# Mutating a minibinder against a Parcubacteria NlpC/P60 domain-containing protein

Target sequence: MAQTVEIQLFPSYIATIKNSIGSNMFRNLYAKVDGVETDILRDGDRSCALFVSAILHQFKLLQEPHSTVAGLVRDMERSGWEKIKSPKEGAVLVWVEEEQASGERHPHAGFSVGGEEAISNSWQQKQPVVHHETYGEENGEPVRKIETIYWHPKLNG

Starting binder: MSEEERLLDELNRLLELAVYNPDKDSPSVKAVLAFAKKHPGYKGLFLKYIKDNSDYRQFEEVVKAQ

All structures and effects described here are predictions from a computational model, and none has been verified by measurement.

## E16R

With E16R, predicted binding came out weaker than for the template, the best design so far and at this point the starting sequence. In the binder's first helix, E16 had hydrogen bonded to target H66 and rested against T68. The arginine variant could not be placed with confidence, so its contacts are unknown, but a longer, positive side chain may suit this loop poorly.

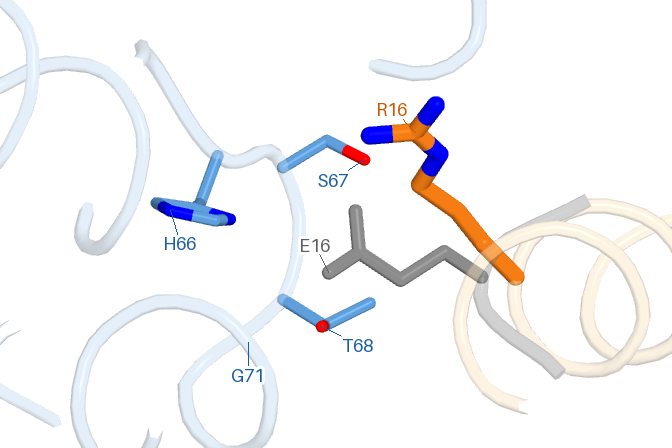
E16R beside target H66, S67, T68 and G71, with the old side chain in gray, the new one in orange and target residues in blue. These views use one predicted model apiece and draw its polar contacts as dashes; the description keeps to bonds found in a majority of the models.

## D55E

D55E was expected to improve binding. In helix 4, the binder's D55 had touched target T68 and P107 and hydrogen bonded to the backbone of V69 and A70. Glutamate kept all this and also packed against V69, while binder S54 gained a hydrogen bond to the target's R105 backbone. The extra methylene probably let the carboxylate settle more comfortably. This variant became the template.

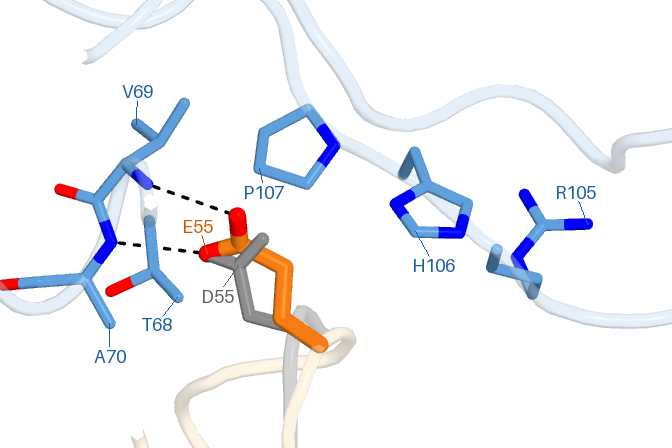
D55E with target T68, V69, A70, R105, H106 and P107.

## D9E

Compared with the template, D9E scored worse in the prediction. From helix 1, binder D9 had formed salt bridges with R74 and R78 on a target helix. Glutamate held only R78, although binder N12 now touched R74. The shorter acid seemed better placed to engage both arginines.

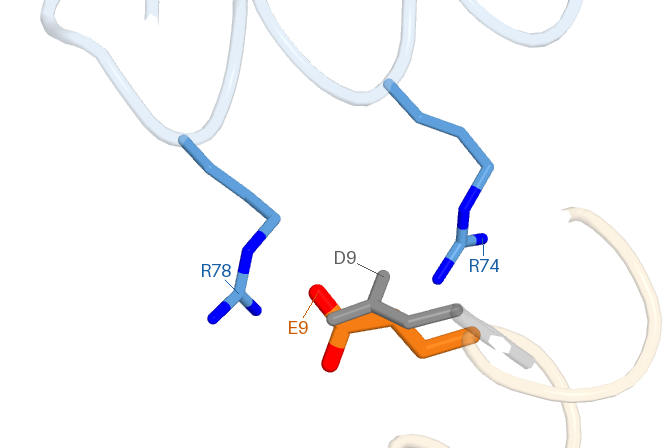
D9E with target R74 and R78.

## E55T

Engineered into the template, E55T greatly loosened modelled binding. No reliable bound arrangement emerged. Threonine is short, branched and uncharged, so it probably could not reproduce the hydrogen bonds from binder E55 to the backbone of target V69 and A70.

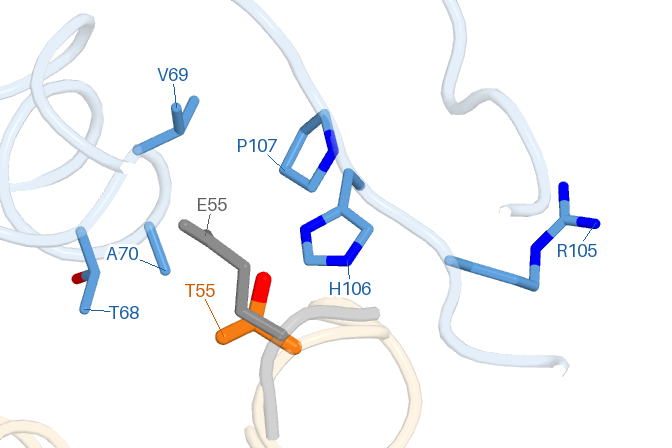
E55T with target T68, V69, A70, R105, H106 and P107.

## E55P

With E55P, computed binding came out far weaker than for the template. The binder's position on the target was again uncertain. Proline has no side-chain group to accept the backbone hydrogen bonds that glutamate made, and it may also have distorted helix 4.

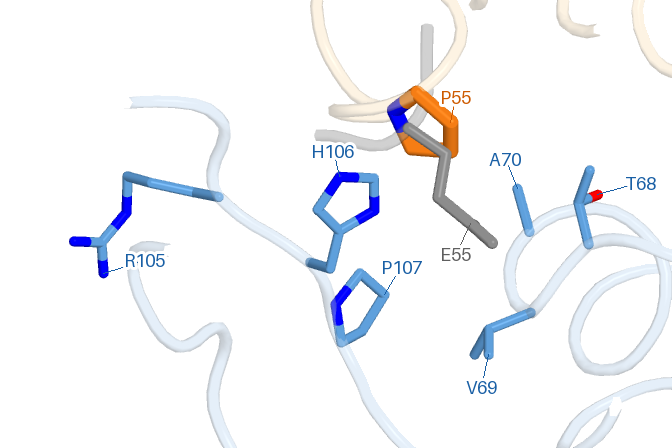
E55P with target T68, V69, A70, R105, H106 and P107.

## S28T

S28T was expected to strengthen binding. In helix 2, binder S28 had hydrogen bonded to target D34, whereas threonine packed against V33, a nonpolar neighbor suited to its added methyl group.

Elsewhere, binder E16 gained packing against target H66 and hydrogen bonds to S67, including its backbone. Binder Y20 and N21 lost their hydrogen bonds to target S67 and D34, respectively. The benefit may have come from this wider rearrangement as well as the local contact. S28T joined D55E in the template.

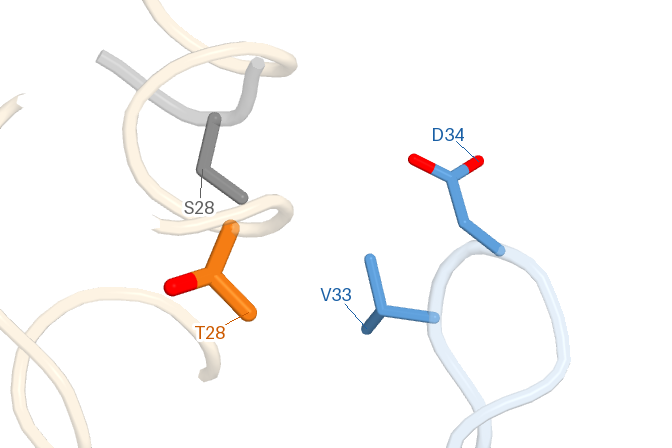
S28T with target V33 and D34.

## Y56E

The model rated Y56E far below the template. In helix 4, binder Y56 had hydrogen bonded to target T68 and lain against T68 and A70, but glutamate hardly reached either. Binder E16 also exchanged its H66 packing and S67 bonds for a hydrogen bond to T68. Small gains by binder N21 and S54 did not compensate, suggesting that the ring's broad surface mattered.

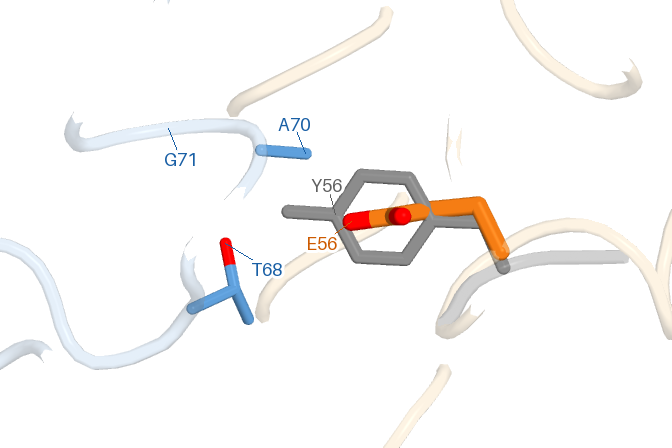
Y56E with target T68, A70 and G71.

## E55D

Introduced into the template, the reversion E55D loosened predicted binding. Aspartate still hydrogen bonded to the backbone of target V69 and A70, but packed against A70 in place of V69. As in the earlier comparison, glutamate's extra reach appeared to give the better fit.

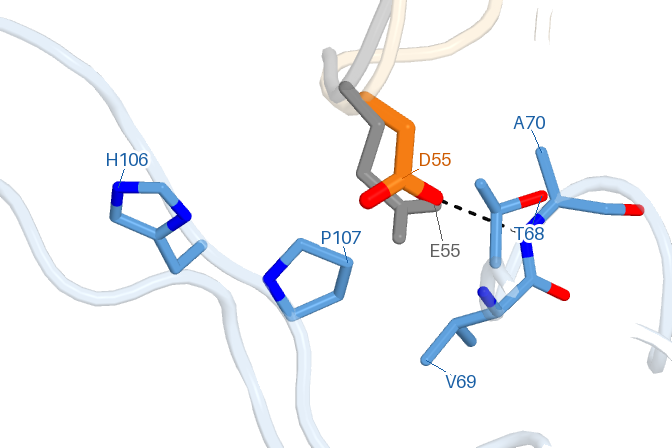
E55D with target T68, V69, A70, H106 and P107.

## Y20V

With Y20V, modelled binding came out stronger than for the template. In helix 1, binder Y20 had spread across target T38, D39, I40 and R42, with a backbone hydrogen bond to R42. Valine touched only I40. A small hydrophobic side chain is a natural partner for isoleucine, but the contacts alone did not explain why losing the rest helped. Y20V was carried forward in the template.

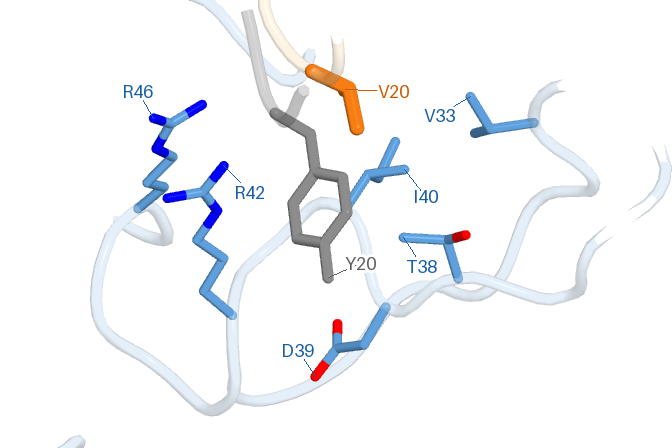
Y20V with target V33, T38, D39, I40, R42 and R46.

## D25N

D25N was expected to leave binding about as it was. Neither residue at this binder loop position made a lasting contact with the target, which probably explains why removing the charge mattered little. The template kept D25.

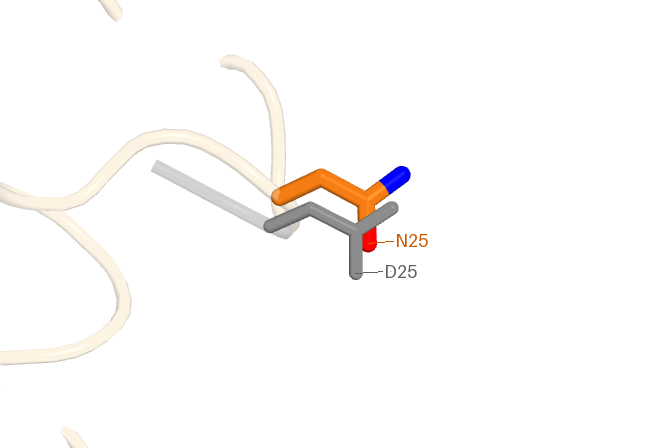
D25N, with no target residue close enough to be drawn.

## E16G

Against the template, E16G came out worse in the prediction. Binder E16 had hydrogen bonded to target H66 and S67 and packed against H66 and T68, while glycine only grazed T68. Binder R13 also lost its salt bridge to target E64, and binder V19 its backbone hydrogen bond to target R46. Despite a new salt bridge from binder R57 to target E97, removing the side chain seemed to unsettle this stretch of helix 1.

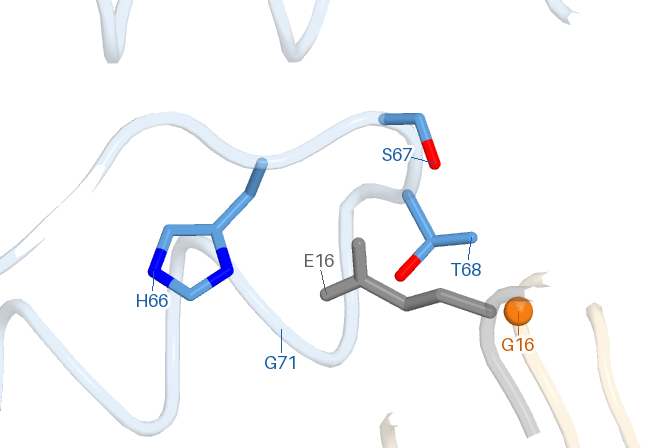
E16G with target H66, S67, T68 and G71.

## Y42F

Built into the template, Y42F roughly preserved predicted binding. This binder loop residue had no consistent contact with the target, with or without its hydroxyl group. The template stayed unchanged.

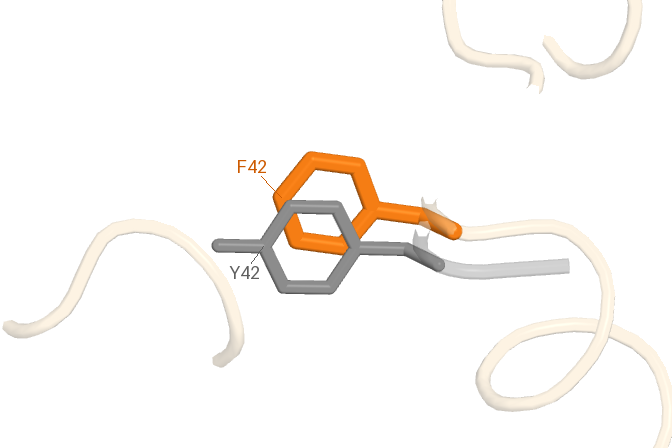
Y42F, with no target residue near enough to appear.

## P27L

With P27L, computed binding came out about equal to the template's. In helix 2, binder P27 had rested against target D34. Leucine did the same and added a backbone hydrogen bond, plausibly because it has the amide hydrogen that proline lacks. That brought no clear advantage, and proline stayed.

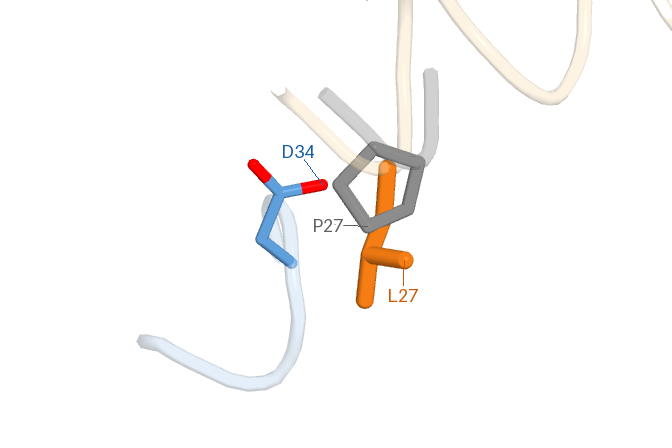
P27L with target D34.

## R13D

R13D was expected to make little difference to binding. In helix 1, binder R13 had formed a salt bridge with target E64, and aspartate put a like charge near it instead. The contacts did not explain this tolerance, although water can screen charges at exposed sites. R13 was retained.

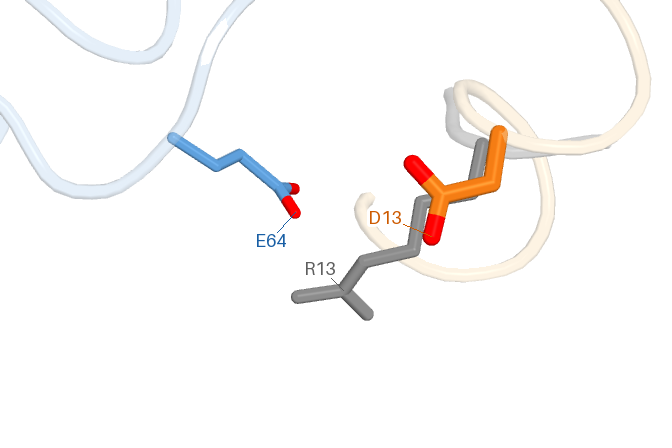
R13D with target E64.

## N21K

The prediction put N21K about level with the template. In a binder loop, N21 had no persistent target contact, whereas lysine formed a salt bridge with target D34. Binder S26 also hydrogen bonded to D34, and binder R57 paired with target E97. These gains may have been offset by the cost of drawing charged groups out of water. The mutation was not kept.

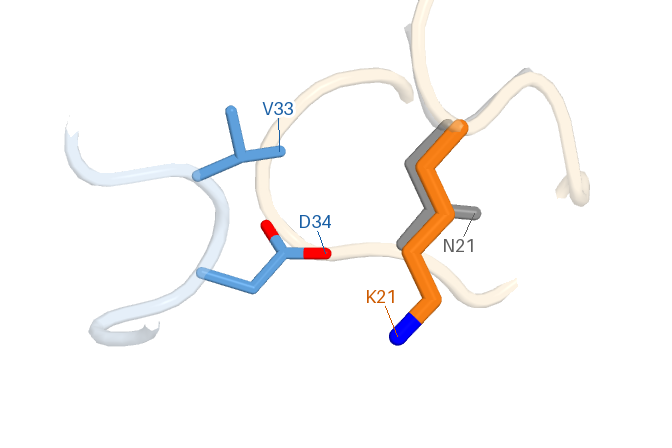
N21K with target V33 and D34.

## E16D

Engineered into the template, E16D sharply loosened modelled binding. Aspartate kept a hydrogen bond to target S67 and found a salt bridge with R46, but lost the contacts with H66, T68 and the S67 backbone. Binder V19 lost its bond to R46, while binder R57 paired with target E97. With arginine and glycine also faring worse, this site seemed to need glutamate's length as well as its charge.

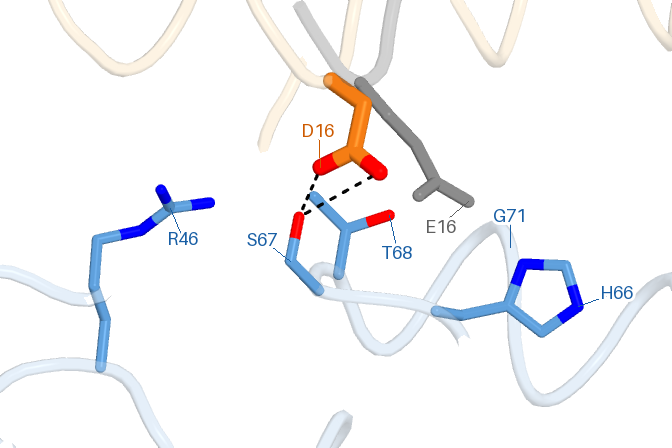
E16D with target R46, H66, S67, T68 and G71.

## Y56Q

With Y56Q, predicted binding came out far weaker than for the template. The model found no dependable placement for this binder. Glutamine is neutral, so added charge was unlikely to be the whole problem with Y56E. Both variants lacked the aromatic ring that had covered target T68 and A70.

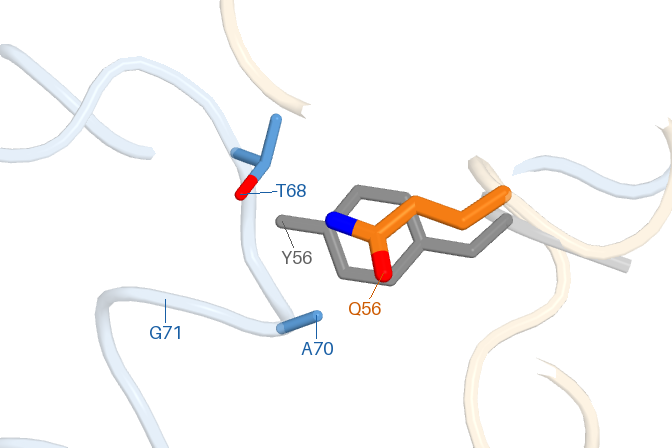
Y56Q with target T68, A70 and G71.

## Y49D

Y49D was expected to weaken binding severely. From helix 3, binder Y49 had packed against target R74, while aspartate made no stable target contact. Binder L8 also lost touch with R74, and new contacts from binder N12 and R57 did not make up for it. An acid might look attractive near arginine, but this one was probably too short to replace the ring's packing.

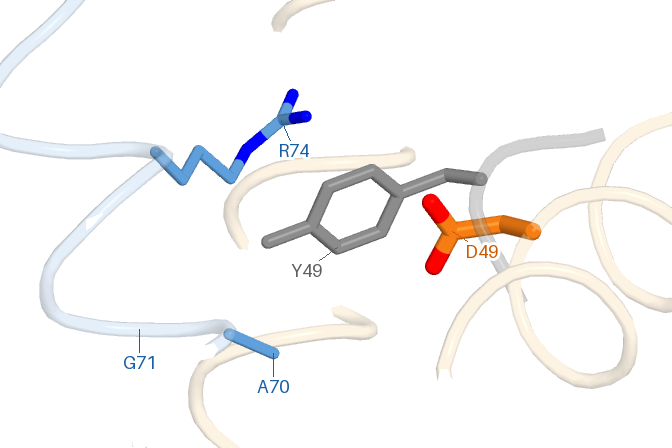
Y49D with target A70, G71 and R74.

## E5R

Relative to the template, E5R was predicted to bind less well. At this helix 1 position, the backbone hydrogen bond to target R74 survived, but the new arginine sat close to target R78. Repulsion between the positive charges was the likely cost.

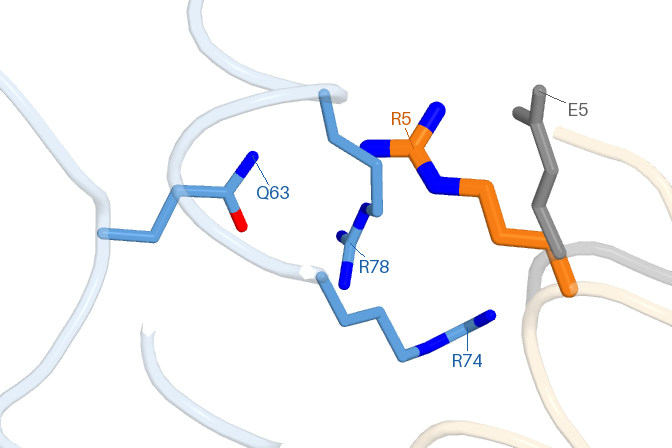
E5R with target Q63, R74 and R78.

## The final design

The best design was Y20V+S28T+D55E. It had a confidently modelled interface and was predicted to bind far better than the starting binder.

Final sequence: MSEEERLLDELNRLLELAVVNPDKDSPTVKAVLAFAKKHPGYKGLFLKYIKDNSEYRQFEEVVKAQ

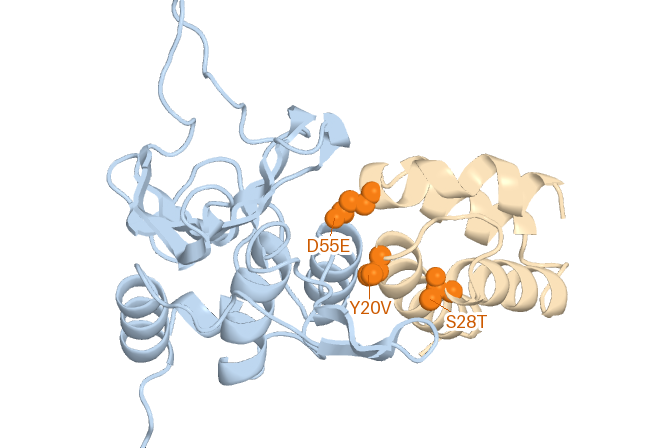
The whole final complex, with the target in pale blue, the binder in pale orange and the side chains that differ from the start as orange spheres.

## What this target wants from a binder

The predictions favor a close fit around target H66 through A70. Glutamate suits binder position 16, where it hydrogen bonds to H66 and S67, and position 55, where it engages the backbone of V69 and A70. Aspartate is a poorer choice at both. Position 56 favors tyrosine over glutamate or glutamine, apparently for its ring against T68 and A70.

Near target R74 and R78, the model favors tyrosine packing at binder position 49 and a short acid at position 9, with positive charge best avoided at position 5. Toward target V33 and I40, it prefers compact, branched side chains: threonine at binder position 28 and valine at 20.

The changes tried at binder positions 13, 21, 25, 27 and 42 had little predicted effect, even when they made or broke a salt bridge. Above all, the predictions favor keeping binder E16, Y49, E55 and Y56, and avoiding swaps that give up their reach or packing surface.